The binder covers a mostly helical surface of the DNA starvation/stationary phase protection protein from a Planctomycetota bacterium. The patch combines aromatic and aliphatic side chains with a run of charged ones, and takes in neighbouring loop residues. All structures and binding effects described here are inferred by computation and have not been observed experimentally.

Target sequence: MRQQPLDQDLAALLADYQVLYMKLRGYHWTVTGPLFFGLHAKFEELYDEAAEKVDALAERLAARGARPPVTLREQLALARLKEDAGQPSANDMVRNVATDLETLNVSLRALEQAATRAGDAATQNLVQGYADGQEKTIWMLRAFLHG

Starting binder, a 126-residue nanobody (VHH): DVQLVESGGGLVQAGGSLRLSCAASGFTISKYNMYWGRQAPGKGREWVSGIYAKHGKIAYASSVKGRFTISRDNAKNTLYLQMNNLKPEDTALYYCVKVRKGALSRNFDDESYGYWGQGTQVTVSS

The two are predicted to dock like this:
Amino acid sequence: MRQQPLDQDLAALLADYQVLYMKLRGYHWTVTGPLFFGLHAKFEELYDEAAEKVDALAERLAARGARPPVTLREQLALARLKEDAGQPSANDMVRNVATDLETLNVSLRALEQAATRAGDAATQNLVQGYADGQEKTIWMLRAFLHG
Amino acid sequence: DVQLVESGGGLVQAGGSLRLSCAASGFTISKYNMYWGRQAPGKGREWVSGIYAKHGKIAYASSVKGRFTISRDNAKNTLYLQMNNLKPEDTALYYCVKVRKGALSRNFDDESYGYWGQGTQVTVSS
């Protein structure tokens, strides 16, 4: 199947959400200390959202006639986000997630513009919704870090 | 409309036990993260224990771990806190908390975090 530029960007985005999903699951499992009561639940909420986005992006690729990356090896090779093999503090976990979401929002806004130029309203709507929702999440995480 | 009614508090000697109940109405407790919190005289609200809706995970503050047990009865829509080996420092007003979905705060005392009951007083004499 011939790969199109929009399909490459969608596949990379799918891979990024898979990395974020696993990072958030790891933080959900390992967070300790006085912030546990809130962060344990918030990281779970966020990884559920990431999993839904992985699924939706895979289905968008299929609807475009492209094959989504279906192995972890493929996804790690495509992802622009980095895994976290460290042992961050609770505050650093939140900071890392906020930073990753900011990185993703740059990619989402670029993809939104590319989808508009290609006349792909379905991709445009999908990634616009993600970026808008993530702006609110980033604001909440940054407020948490300052407060 | 949401209501949380705590009961089972009272005066008890150190080393004793109490069982707190929180009768919930207006929502299904199994669908929400549910906490016990407490407020000692002159102090802020402190998280004590929680039961998390997804997978039913249970957690405790280090100060009560091994002595307190949180549980729930979904058929009765009721949350419980069994408190054993009570100490004078456990003296506080104990609250049941329905955690707001999507809430995030560094401060457990932030009222935007969840819906709080009126509390039940636990007094532990030495």

Numbering runs sequentially along each chain, without an antibody numbering scheme. Each candidate is built from and compared with the reference, the best design up to that point, beginning with the starting binder.

## Candidate 1: N33I and A59V

Together, N33I and A59V are predicted to diminish binding sharply. In the reference, Asn33 in CDR1 grazes target Ala41, and Ala59 in CDR2 rests against target Phe36. The candidate has no reliable docked position, so its contacts are unknown. Either branched side chain might crowd the interface. The starting binder remains the reference.

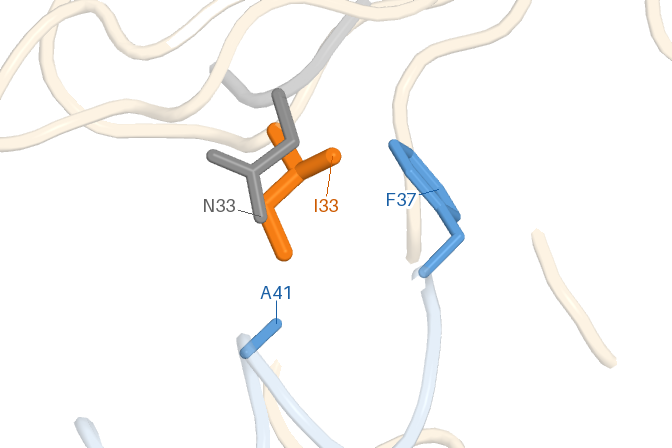
N33I beside target Phe37 and Ala41, with the old side chain in gray, the new one in orange and target residues in blue. Throughout, dashed lines are the polar contacts of just the one model drawn; only those that persist from model to model count as bonds in the text.

## Candidate 2: G102E and Y113S

Pairing G102E with Y113S brings a large drop in predicted binding. In CDR3, the backbone of Gly102 hydrogen-bonds to target Lys42, while Tyr113 lies against target Phe37. Glutamate might seem a natural partner for lysine, but no dependable complex emerges. It may not fit where glycine does, and serine also gives up an aromatic surface. Neither substitution is kept.

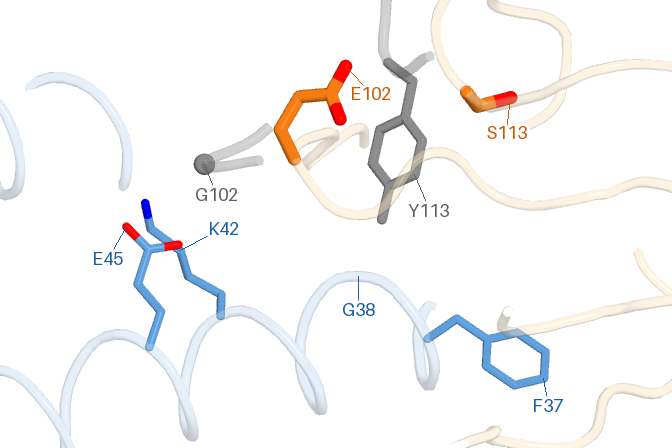
Y113S and G102E with target Phe37, Gly38, Lys42 and Glu45.

## Candidate 3: Y52F and F108Y

Y52F with F108Y is predicted to boost binding. In CDR2, Phe52 keeps the tyrosine's contacts with target Phe36, His40 and Ala41, and trades a hydrogen bond to the Phe37 backbone for packing against that residue. In CDR3, Tyr108 leaves its predecessor's contact with target Phe37 and hydrogen-bonds to the backbone of target Pro34.

Elsewhere, binder Asn33 and Leu104 gain contact with target Phe37 and Leu39, respectively. Binder Tyr35 loses its hydrogen bond to Phe37, Tyr113 its packing there, and Lys57 its contact with target His40. A hydroxyl may be more useful at 108 than at 52, though neither change is tested alone. This candidate becomes the reference.

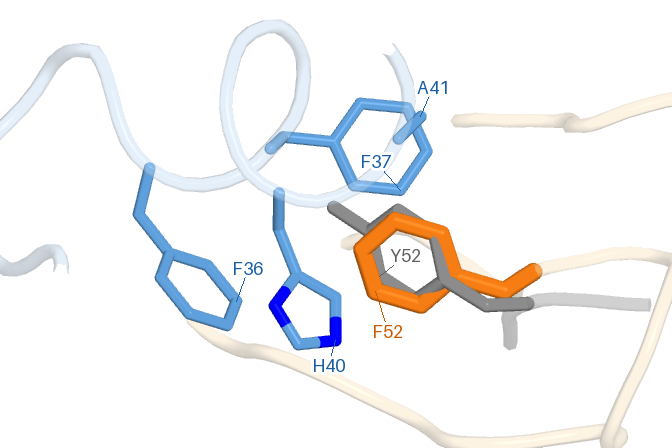
Y52F among target Phe36, Phe37, His40 and Ala41.

## Candidate 4: I29F and D109S

Introducing I29F and D109S is expected to boost binding. Neither position 29 in CDR1 nor 109 in CDR3 holds a lasting contact with the target, before or after. Binder Val99 and Tyr108 now meet target Phe37, while the contacts of Asn33 with Phe37 and Leu104 with target Leu39 lapse. An indirect effect on loop shape is plausible, but the contacts do not settle the cause. Both substitutions enter the reference.

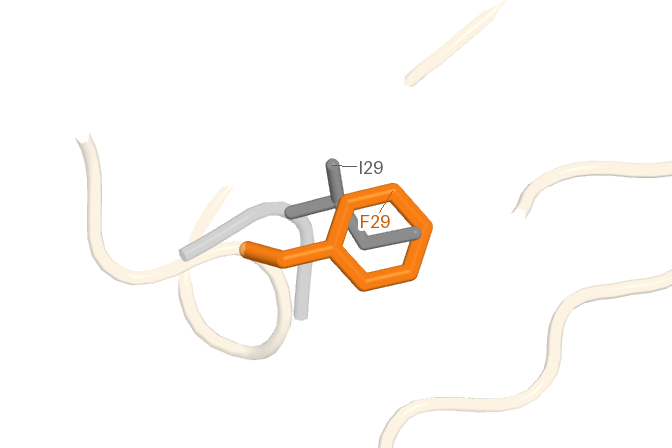
I29F, with no target residue close enough to be drawn.

## Candidate 5: R106D and Y108V

The combination of R106D and Y108V is predicted to diminish binding severely. Arg106 in CDR3 lies along target Leu35, Phe144 and Gly147, and hydrogen-bonds to Asn91 and the Phe144 backbone. Binder Tyr108 by now touches target Phe37 and bonds to the backbones of Pro34, Leu35 and Gly38. The candidate cannot be placed with confidence, probably because aspartate lacks arginine's reach and hydrogen-bond donors, and valine has neither ring nor hydroxyl. The reference stands.

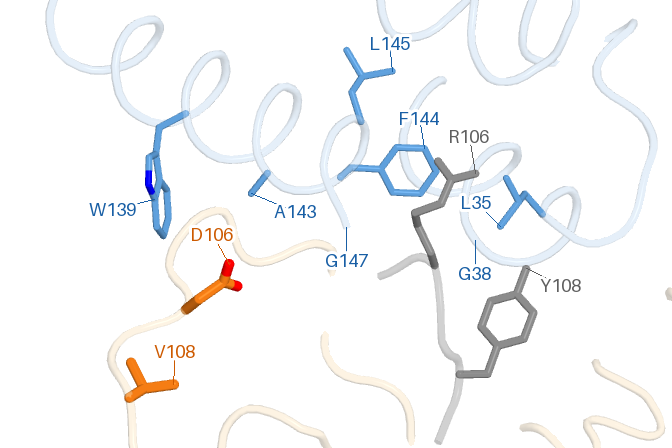
R106D and Y108V superimposed on the reference pose, with target Leu35, Gly38, Phe144, Gly147 and nearby residues.

## Candidate 6: F52V and L104V

With F52V and L104V, predicted binding diminishes. Val52 still reaches target Phe37 and Ala41 but loses Phe36 and His40. Val104 in CDR3 retains leucine's partners, target Lys42, Met140 and Phe144. Binder His55 gains a hydrogen bond to target Glu44, and Tyr108 gains contact with target Gly38 but loses its bond to Pro34. The missing ring at 52 is the likeliest cost, although a shorter side chain at 104 could contribute. The pair is dropped.

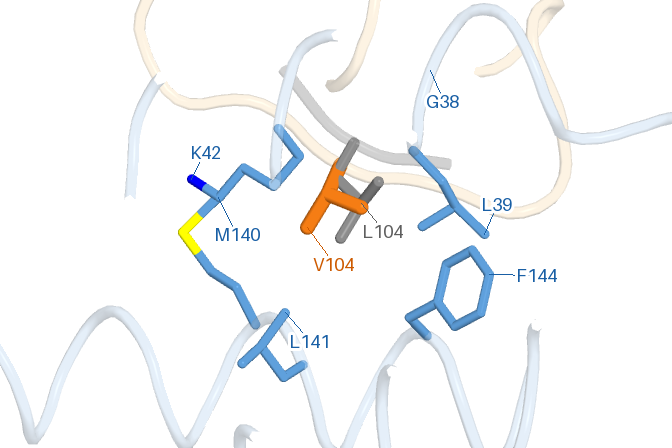
L104V among target Gly38, Leu39, Lys42, Met140, Leu141 and Phe144.

## Candidate 7: K54R and G102H

K54R plus G102H is predicted to diminish binding greatly. Lys54 in CDR2 leans on target Glu44 and forms a salt bridge with it, and Gly102 supplies the backbone bond to target Lys42. No trustworthy arrangement of the complex results. Since arginine preserves the positive charge, a ring in place of glycine is the stronger suspect. The reference is unchanged.

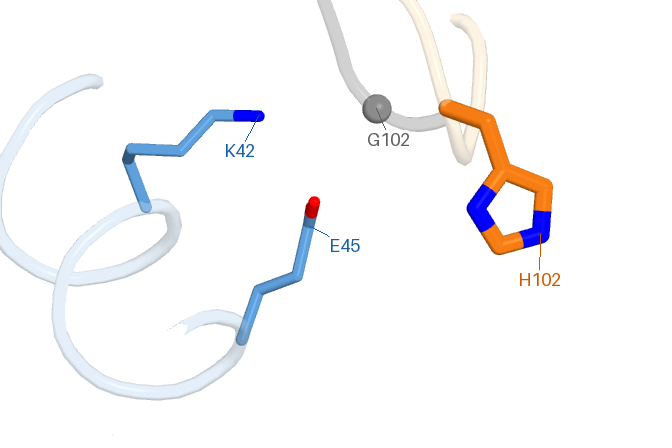
G102H superimposed on the reference pose, near target Lys42 and Glu45.

## Candidate 8: V99F and Y113T

Substituting V99F and Y113T is expected to diminish binding. Phe99 in CDR3 keeps valine's contact with target Phe37 and adds Ala41, while Thr113 loses tyrosine's light touch on Phe37 and Gly38. Binder Leu104 picks up target Leu141. Binder Tyr108 settles against target Gly38 but loses its Phe37 contact and its hydrogen bonds to Pro34 and Gly38, which may outweigh the added packing. Neither change is carried forward.

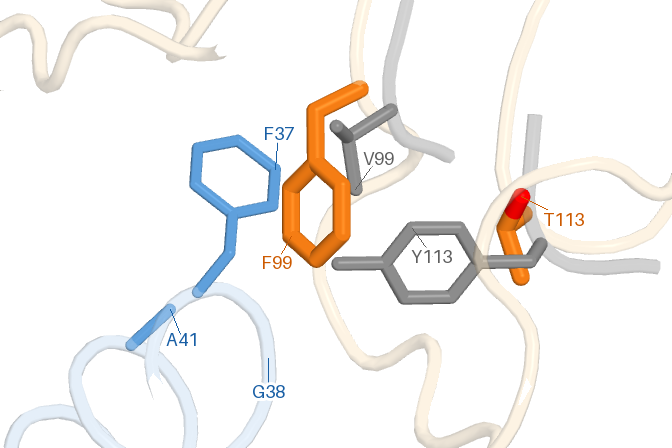
V99F and Y113T beside target Phe37, Gly38 and Ala41.

## Candidate 9: L104F and R106L

For L104F with R106L, the prediction is greatly diminished binding. Leu104 normally nestles against target Lys42, Met140 and Phe144, with Arg106 also meeting Phe144. The candidate's position on the target is uncertain. Leucine at 106 cannot make arginine's side-chain hydrogen bonds, and phenylalanine may be too bulky at 104. The reference is retained.

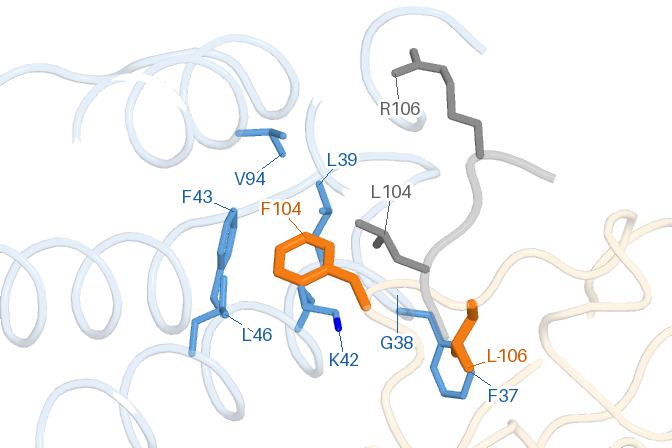
L104F and R106L superimposed on the reference pose, with target Phe37, Gly38, Leu39, Lys42 and nearby residues.

## Candidate 10: G50I and R106V

G50I alongside R106V is predicted to diminish binding steeply. Gly50 in CDR2 only brushes target Phe37, and isoleucine may intrude on the space that ring occupies. Valine at 106 is too short and nonpolar to reproduce arginine's bonds to target Asn91 and Phe144. Without a credible bound model, both explanations remain tentative. The pair is set aside.

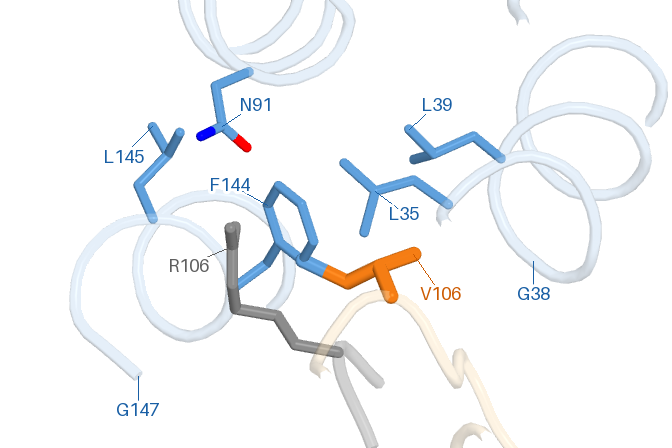
R106V with target Leu35, Asn91, Phe144, Gly147 and nearby residues.

## Candidate 11: N33D and G102F

Modelled binding falls a long way with N33D and G102F. Binder Asn33 skims target Phe37 and Ala41, where aspartate would put a charge beside nonpolar groups. Phenylalanine at 102 adds bulk where the binder's backbone approaches target Lys42. Either could explain why no convincing complex is found. The reference stays as it is.

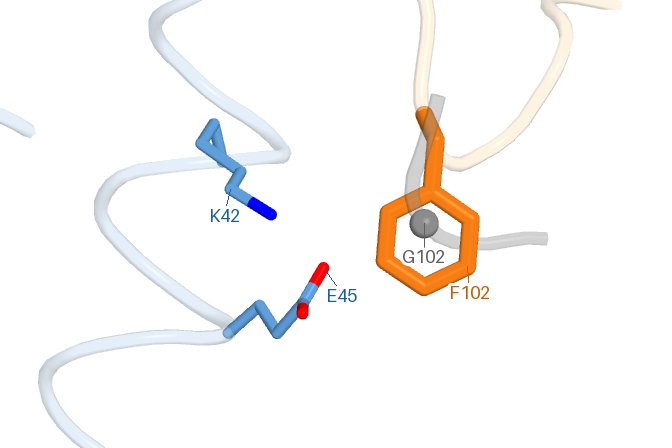
G102F near target Lys42 and Glu45.

## Candidate 12: K57Q and G102K

K57Q combined with G102K is predicted to diminish binding markedly. Lys57 in CDR2 lies against target Phe36 and His40 in the reference, and the candidate has no well-defined docking. Lysine at 102 could be repelled by target Lys42, but the loss also seen with glutamate there suggests a problem of size or backbone shape. Both substitutions are discarded.

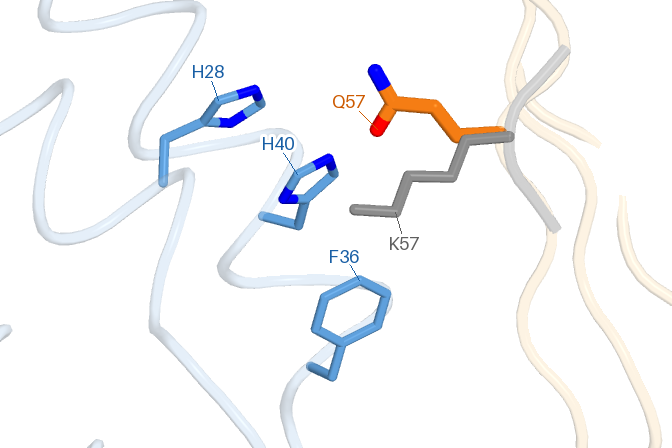
K57Q superimposed on the reference pose, with target His28, Phe36 and His40.

## Candidate 13: G102Q and Y113F

A large decline in predicted binding follows G102Q and Y113F. Gln102 loses glycine's backbone hydrogen bond to target Lys42 and makes only glancing contact with Lys42, Glu45 and Met140. Phe113 sits more firmly on target Phe37 and Gly38 than tyrosine does. This points toward position 102, where a side chain may hold the loop away from the target. The reference carries on.

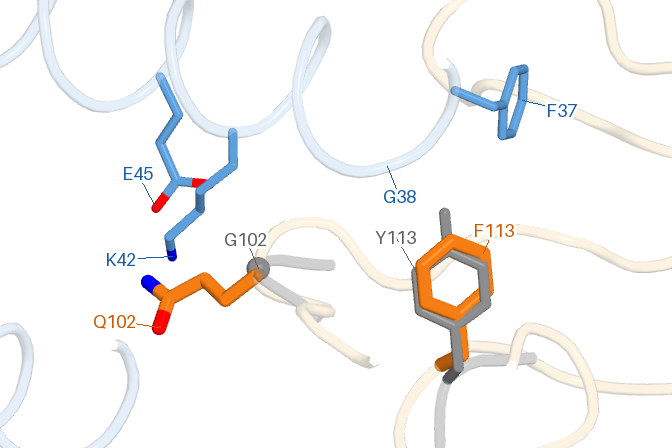
G102Q and Y113F with target Phe37, Gly38, Lys42 and Glu45.

## Candidate 14: G50N and I51M

G50N and I51M together are expected to diminish binding heavily. Both CDR2 positions have only marginal contact with target Phe37, and the candidate yields no reliable bound structure. Polar asparagine accompanies a loss just as nonpolar isoleucine does, which suggests little room at 50, though Met51 could also disturb the binder's own packing. Neither is adopted.

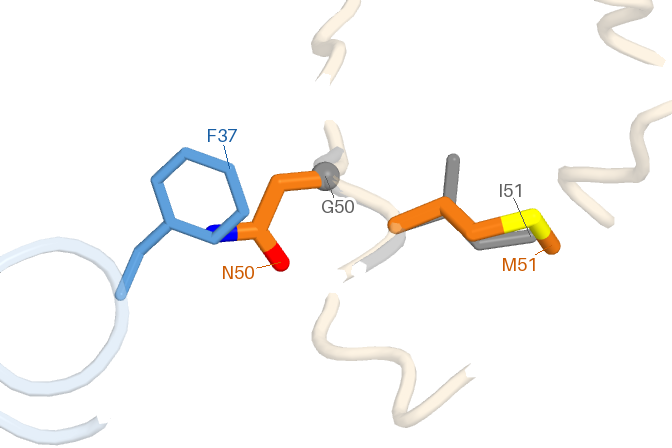
G50N and I51M superimposed on the reference pose, beside target Phe37.

## Candidate 15: Y35F and I58T

Y35F paired with I58T is predicted to boost binding. Phe35 in CDR1 rests on target Phe37 as tyrosine does, and position 58 in CDR2 has no persistent target contact in either form. Tyr35 has already lost its hydrogen bond to the target, so removing an unpartnered hydroxyl may help, but the unchanged contacts cannot confirm this. The candidate becomes the reference.

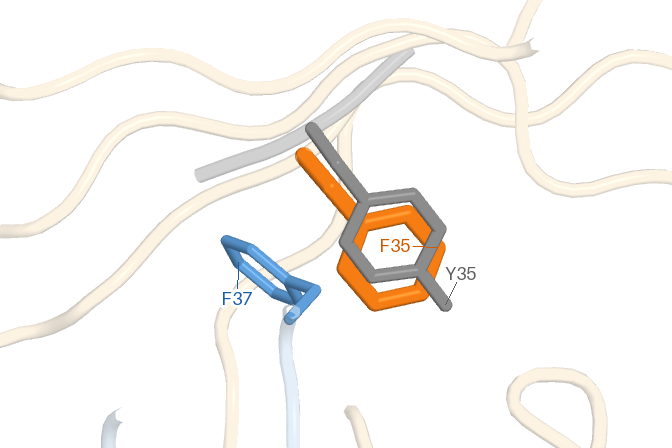
Y35F beside target Phe37.

## The resulting design

Candidate 15 is the best overall, carrying I29F, Y35F, Y52F, I58T, F108Y and D109S. Its interface is modelled with confidence, and it is predicted to bind far better than the starting binder.

Final sequence: DVQLVESGGGLVQAGGSLRLSCAASGFTFSKYNMFWGRQAPGKGREWVSGIFAKHGKTAYASSVKGRFTISRDNAKNTLYLQMNNLKPEDTALYYCVKVRKGALSRNYSDESYGYWGQGTQVTVSS

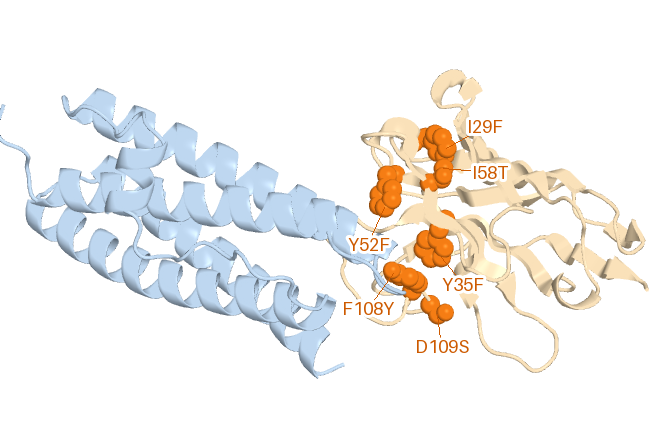
The whole final complex, with the target in pale blue, the binder in pale orange and side chains that differ from the start as orange spheres.

## What this target wants from a binder

The predictions favor a hydrophobic, largely aromatic cradle for target Phe37, built from binder Phe35, Trp47, Phe52, Val99 and Tyr108. The ring at 52 also covers target Phe36, His40 and Ala41, with a small Ala59 beside Phe36. Tyrosine at 108 offers both packing and hydrogen bonding to the target backbone at Leu35 and Gly38.

Around this centre, they favor a positive Lys54 facing target Glu44 and Asp48, glycine at 102 for a backbone bond to target Lys42, and leucine at 104 against target Lys42, Met140 and Phe144. Position 106 appears to need arginine's length and hydrogen-bond donors to engage target Leu35, Asn91, Phe144 and Gly147.

The changes to avoid are adding side chains at binder positions 50 or 102, replacing Arg106 with a shorter acidic or nonpolar residue, and shrinking the rings at 52 or 108. Because every candidate changes a pair of residues, these preferences are inferences, best supported at 102 and 106, where chemically varied replacements all accompany large predicted losses.